A nanobody against a Bifidobacterium DUF5067 protein

The target is a DUF5067 domain-containing protein from Bifidobacterium psychraerophilum, possibly just one domain of it.

Target sequence: MSAGHVKVVSMQKTANDYEGKATVMVTYEWTNTGSDTMFMSAFDFKAFQNGTSLGTAIYTDNPQGYDGEAQMKTIKKGVKQTVQAAYVLSDQTSPVSVEVSDFIGGSNKIAKEFTL

The binder is a 125-residue nanobody, which starts as: QVQLVETGGGLVQAGGSLRLSCAASGRIIKVLVMAWFRQAPGTEREFVALIDLRGNIQYADSVKGRFVISRDNDKNMAYLQMNSLKSEDTAIYYCGAKVLTRDSDTGEPYFYRYWGQGTQVTVSS

Predicted complex (target, then binder):
Amino acid sequence: MSAGHVKVVSMQKTANDYEGKATVMVTYEWTNTGSDTMFMSAFDFKAFQNGTSLGTAIYTDNPQGYDGEAQMKTIKKGVKQTVQAAYVLSDQTSPVSVEVSDFIGGSNKIAKEFTL
Amino acid sequence: QVQLVETGGGLVQAGGSLRLSCAASGRIIKVLVMAWFRQAPGTEREFVALIDLRGNIQYADSVKGRFVISRDNDKNMAYLQMNSLKSEDTAIYYCGAKVLTRDSDTGEPYFYRYWGQGTQVTVSS
Repeated sequence: MSAGHVKVVSMQKTANDYEGKATVMVTYEWTNTGSDTMFMSAFDFKAFQNGTSLGTAIYTDNPQGYDGEAQMKTIKKGVKQTVQAAYVLSDQTSPVSVEVSDFIGGSNKIAKEFTL
Repeated sequence: QVQLVETGGGLVQAGGSLRLSCAASGRIIKVLVMAWFRQAPGTEREFVALIDLRGNIQYADSVKGRFVISRDNDKNMAYLQMNSLKSEDTAIYYCGAKVLTRDSDTGEPYFYRYWGQGTQVTVSS
């Protein structure tokens, strides 16, 4: 990754979104190796079920362990950060594929699959 | 749903300047990142510069000190001031953006990457 080292750490089911839909929270860990930036600018991060991308979860009250602001905090070179992203499930049985790629780089991608 | 349109390309002599503009329009909640990439014939697309909504900026080493990126968040515009142009700067320049938008079918917010059609910059010696 050109902006830093990134790892998909875990996925867990968590609170329903504001409409009562089931969601998962994905935890990422990254270290900024370049200029000041934020996770949301440095990477494209997505989740899929059955080849279809999942929408961003929005909560009335954030579930425990979810810091919705972490993705948009600027961090300096050498700083390690834990961030979460939350996704609305399309079904509650299919595996979830999580992908992260560089915004700058075209071919660098990491992926991890989780069972529900 | 979202469109990016580049303007300002053209033919310029080496040592000259050009200013590129990128306008983002359509179904936009927020433009997170605006960026410029370029592609010369027979090469892969390469990164040139980016600016995010917090004002963090990055440049490719090949353009640092000669190019200046800026954005107007109110108008969803990005600009690339290209100074001291060299023949190796000849390429099609593409605007790219990471945008928070709503899916037209589900109404759910998504982050999408969009590309413009490109504008040609040709630097003659």

The target's site includes helical Met40 and Ser41, strand residue Asp44, and loops carrying Asp36 to Met38, Ser53 to Ile58, Met72, Thr74, Phe103 and Ile104. Numbering runs sequentially along each chain and follows no antibody scheme.

All structures and binding outcomes here are computed, not measured. Each round changes the reference, meaning the best design so far, which is initially the starting nanobody.

Round 1. What happens to binding with p.Asp52Arg, in CDR2? Prediction: it drops sharply. The binder's Asp52 rests against target Met38 and Ser41 and hydrogen-bonds to the serine. With arginine, the model cannot place the binder reliably. A long, positive side chain probably does not fit where a short acid does.

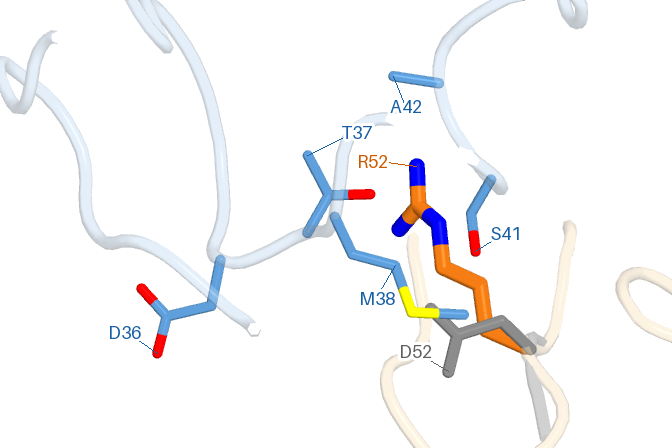
The p.Asp52Arg variant laid onto the reference pose near target Met38 and Ser41, with the old side chain gray, the new one orange and target residues blue. The close-ups each come from a single predicted structure, whose polar contacts are dashed; the description keeps to bonds found in a majority of the models.

Round 2. How does p.Leu32Pro, in CDR1, fare against the reference? Prediction: it fares better, and becomes the reference. Proline keeps leucine's contact with target Met40. Elsewhere, binder Lys30 and Lys98 gain contacts with target Met72 and Met40 respectively, while binder Arg54 leaves Met38. Proline restricts the backbone and may hold the loop in a favorable shape.

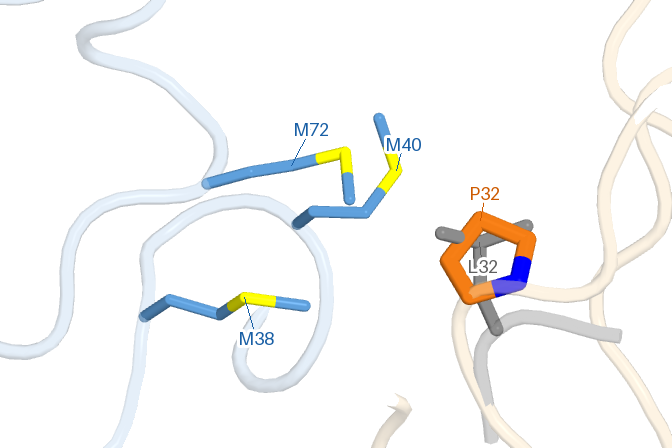
The p.Leu32Pro change with target Met38, Met40 and Met72.

Round 3. What is p.Asn56Phe/Glu108Asp, in CDR2 and CDR3, likely to do to binding? Prediction: diminish it greatly. In the reference, Asn56 lies against target Asp36 and Thr37 and hydrogen-bonds to Thr74, while Glu108 forms a salt bridge with target Lys21 and touches Val88. The variant has no dependable pose. Phenylalanine cannot make that hydrogen bond and aspartate has less reach, but their effects cannot be separated here.

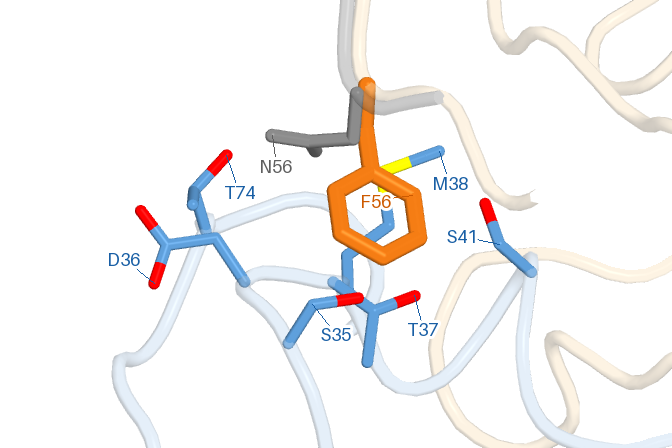
The p.Asn56Phe change laid onto the reference pose near target Asp36, Thr37 and Thr74.

Round 4. Does p.Phe111Tyr, in CDR3, improve binding? Prediction: yes, and the change is carried forward. Either ring sits against target Met40, a pairing that suits methionine's sulfur and nonpolar chain. Tyrosine's hydroxyl shows no new hydrogen bond to the target, so the contacts leave the gain unexplained.

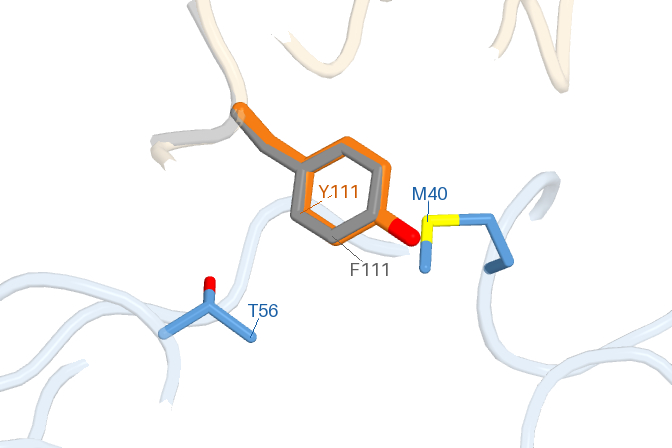
The p.Phe111Tyr change with target Met40 and Thr56.

Round 5. With p.Arg113Leu, in CDR3, does the binder become less sticky? Prediction: yes, less sticky. Arg113 forms a salt bridge with target Asp44, hydrogen-bonds to the backbone of Phe103 and leans on that residue. Leucine keeps only the nonpolar contact. Other binder contacts shift both ways, but losing the polar interactions is the likeliest cause.

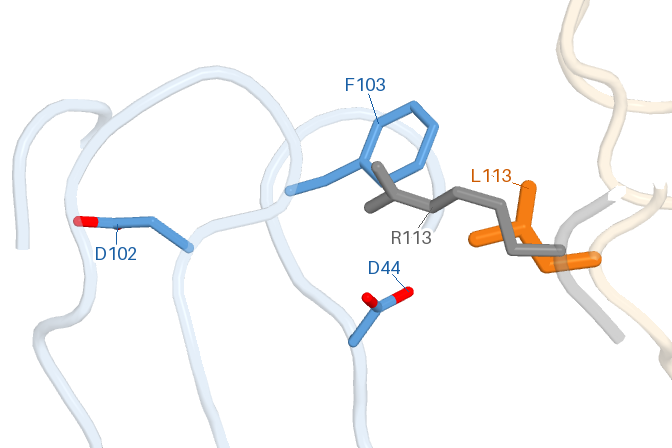
The p.Arg113Leu change with target Asp44, Asp102 and Phe103.

Round 6. True or false: p.Asn56Ile, in CDR2, alters binding very little. Prediction: false; binding deteriorates badly. Asparagine's amide hydrogen-bonds to target Thr74 beside Asp36 and Thr37, whereas isoleucine yields no trustworthy pose. A branched hydrocarbon appears ill suited to this polar patch.

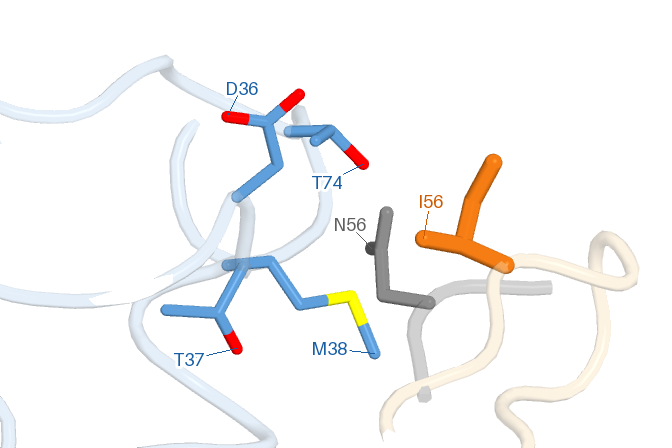
The p.Asn56Ile change with target Asp36, Thr37 and Thr74.

Round 7. What happens to binding with p.Leu50Gly/Asn56Asp, both in CDR2? Prediction: it decreases steeply. Glycine removes the side chain that covers target Phe103 and Ile104, and aspartate puts a negative charge where Asn56 meets target Asp36. No convincing complex emerges, and either change could be responsible.

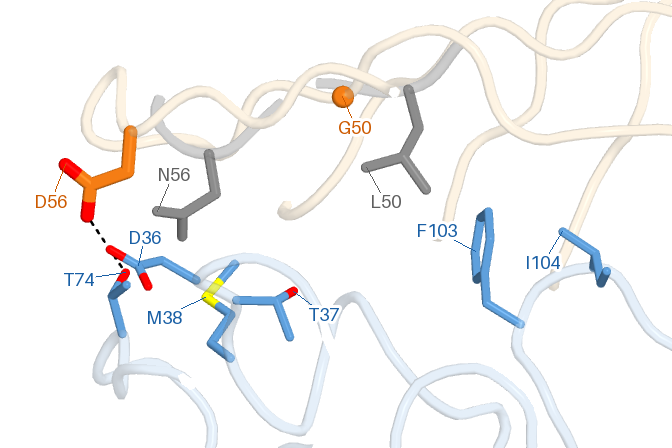
The p.Leu50Gly/Asn56Asp changes with target Asp36, Thr74, Phe103 and Ile104.

Round 8. How does p.Thr106Ser/Glu108Leu, both in CDR3, compare with the reference? Prediction: it does better, and becomes the new reference. Neither residue at binder position 106 touches the target consistently. Leu108 gives up glutamate's salt bridge to target Lys21, keeps Val88 and adds Gly55. Binder Pro109 and Tyr110 gain hydrogen bonds involving backbone atoms, with target Thr56 and Gly55 respectively, while Lys30 loosens from Met72. The loop may seat more closely, though neither change can be credited alone.

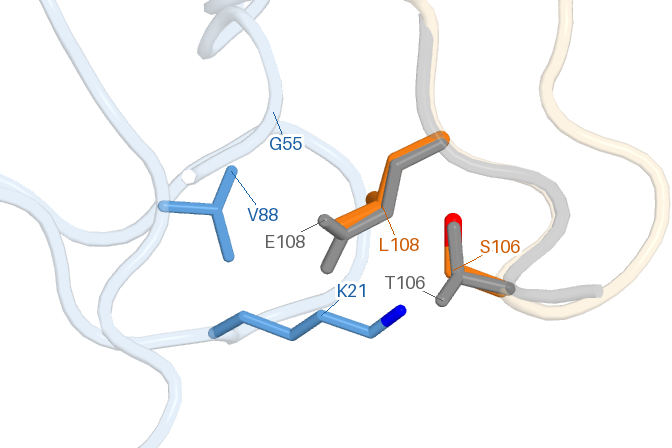
The p.Thr106Ser/Glu108Leu changes with target Lys21, Gly55 and Val88.

Round 9. What is p.Arg54Asn, in CDR2, likely to do to binding? Prediction: weaken it a great deal. Asparagine preserves arginine's hydrogen bond to the backbone of target Met72 and adds one to Thr74. Elsewhere, binder Asp52 stops nestling against Ser41, and Tyr110 loses its bond to Gly55. The local contacts do not explain so large a drop; arginine's length or charge may matter.

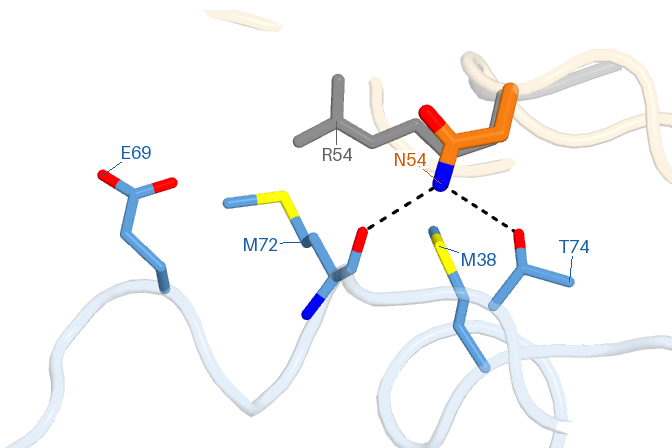
The p.Arg54Asn change with target Glu69, Met72 and Thr74.

Round 10. Does p.Asn56Asp on its own, in CDR2, improve binding? Prediction: no, it is a large regression. Aspartate still hydrogen-bonds to target Thr74 but loses contact with Asp36 and Thr37, perhaps repelled by Asp36. Binder Ala35 also leaves Phe103, and the hydrogen bonds gained in round 8 disappear. Matching asparagine's size seems insufficient, and this change could account for round 7 by itself.

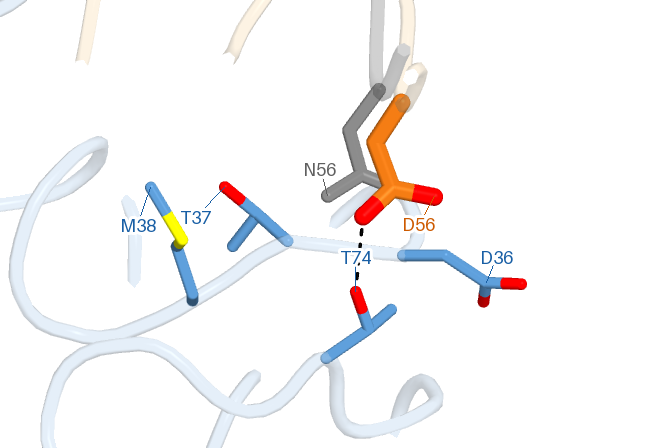
The p.Asn56Asp change with target Asp36, Thr37 and Thr74.

Round 11. With p.Asp52Tyr, in CDR2, does the binder become less sticky? Prediction: yes, far less. Aspartate fits against target Met38 and bonds to Ser41, but the tyrosine variant finds no reliable placement. Tyrosine can form hydrogen bonds too, so its bulk or lack of charge may be the problem.

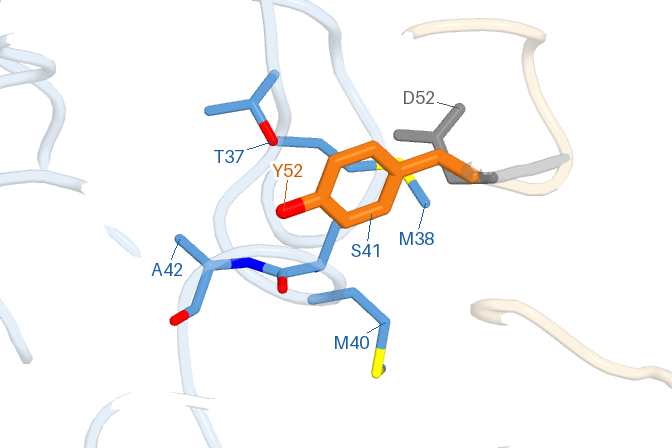
The p.Asp52Tyr variant laid onto the reference pose near target Met38, Met40 and Ser41.

Round 12. True or false: p.Lys30Met, in CDR1, alters binding very little. Prediction: true, so the reference stays. Lysine only grazes target Met72, while methionine settles against it. This added nonpolar contact apparently contributes little.

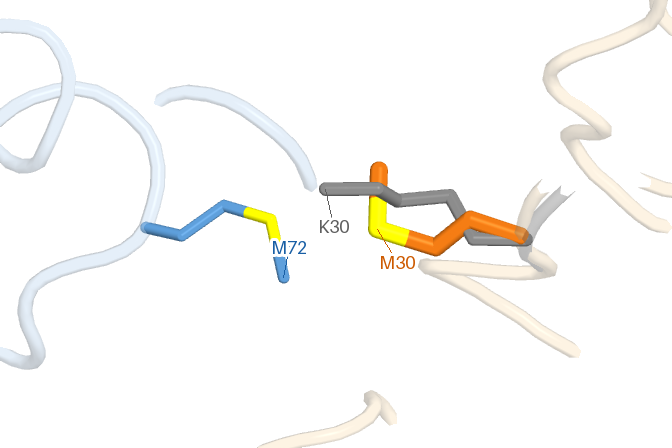
The p.Lys30Met change with target Met72.

Round 13. What happens to binding with p.Arg113Lys, in CDR3? Prediction: it stays about level, and arginine remains. Lysine keeps the salt bridge to target Asp44 and the contact with Phe103, but drops the backbone hydrogen bond. Binder Ala35 and Phe37 also slip off Phe103 and Ile104 respectively. Taken with round 5, this suggests that positive charge matters more here than that hydrogen bond.

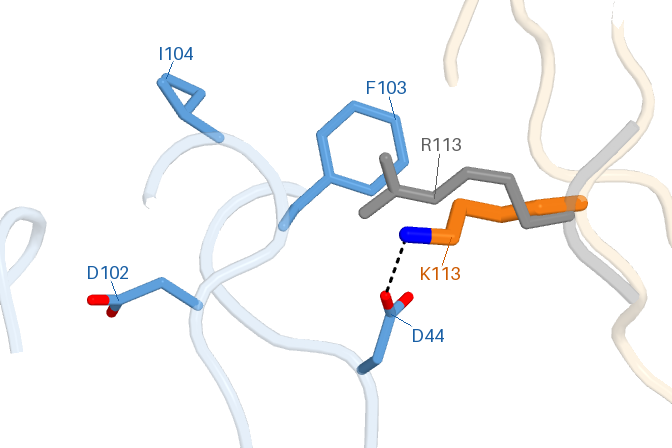
The p.Arg113Lys change with target Asp44, Phe103 and Ile104.

Round 14. How does p.Leu50Gly/Pro109Ala, in CDR2 and CDR3, fare against the reference? Prediction: much worse. Leu50 covers target Phe103 and Ile104, while Pro109 lies against Thr56 and Ile58 and pairs its backbone with that of Thr56. The variant adopts a different pose, with Gly50 just brushing Ile104 and Ala109 faintly touching target Lys46. Trimming both side chains plausibly removes anchoring, though the share of each is unknown.

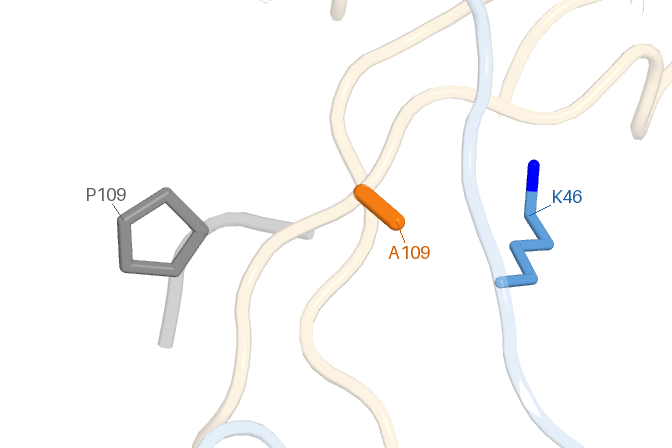
The p.Pro109Ala change near target Lys46, with the old binder laid onto the new pose.

Round 15. What is p.Asp52His, in CDR2, likely to do to binding? Prediction: diminish it severely. With histidine replacing the aspartate beside target Met38 and Ser41, the pose becomes uncertain. Like arginine and tyrosine, histidine is larger and lacks the negative charge, so size, charge or both may be decisive.

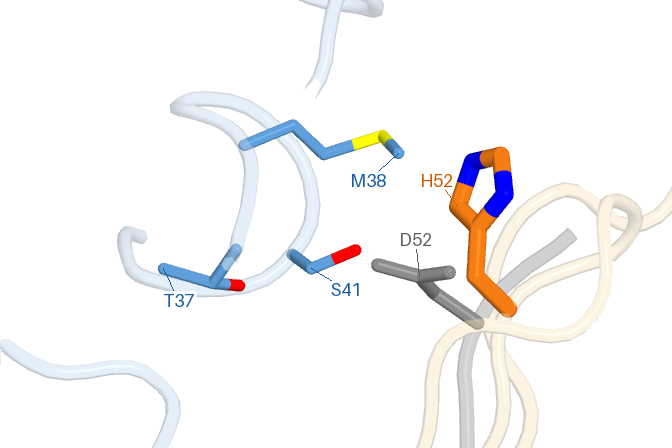
The p.Asp52His change with target Thr37, Met38 and Ser41.

Round 16. Does p.Leu100Lys, in CDR3, improve binding? Prediction: no, it is a major setback. Leucine only skims target Thr56, and lysine has no consistent target contact. Binder Leu108 loses Gly55 and Val88, and Leu50 loses Ile104, although Lys30, Val33 and Phe37 gain contacts. Leu100 may support the loop's shape in a way that a charged residue cannot.

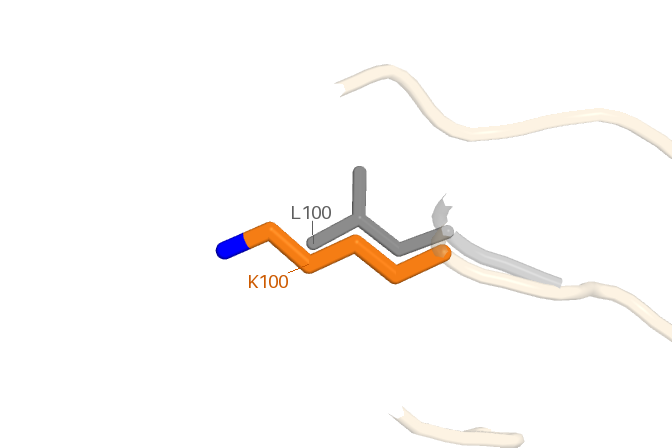
The p.Leu100Lys change, with the old binder laid onto the new pose and no target residue close enough to draw.

The best design overall comes from round 8 and carries p.Leu32Pro/Thr106Ser/Glu108Leu/Phe111Tyr. It has a confidently modelled interface and is predicted to bind far better than the starting nanobody.

Final sequence: QVQLVETGGGLVQAGGSLRLSCAASGRIIKVPVMAWFRQAPGTEREFVALIDLRGNIQYADSVKGRFVISRDNDKNMAYLQMNSLKSEDTAIYYCGAKVLTRDSDSGLPYYYRYWGQGTQVTVSS

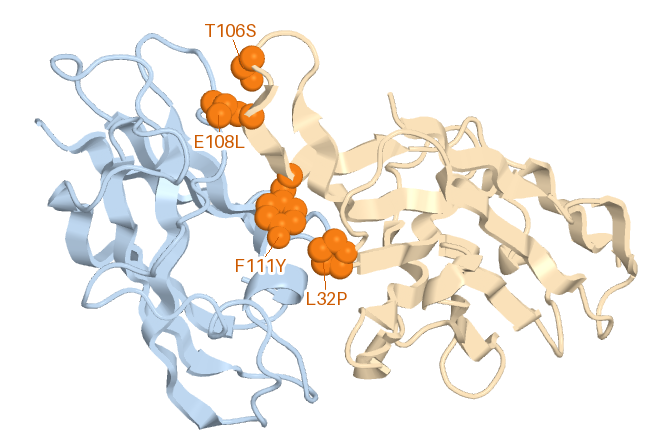
The final complex, with the target pale blue, the binder pale orange and side chains that differ from the start as orange spheres.

For this target, the predictions favor keeping the binder's polar CDR2 residues: a short acid, Asp52, at target Ser41; a neutral amide, Asn56, between Asp36 and Thr74; and Arg54 at the Met72 backbone. Target Asp44 calls for a positive partner at binder position 113, either arginine or lysine. Against target Met40, binder Pro32 and Tyr111 are preferred. Binder Leu108, Pro109 and Tyr110 line the target's Ser53 to Ile58 loop, with Leu108 favored in combination with Ser106.

In the model, binder Val33, Ala35, Phe37, Phe47 and Leu50 cover the hydrophobic Phe103 and Ile104 patch, and Lys98 also pairs with Asp44, though none of these is tested alone. The predictions argue against larger, non-acidic residues at 52, hydrophobic or acidic ones at 56, asparagine at 54, lysine at 100, leucine at 113, and shrinking 50 and 109 together.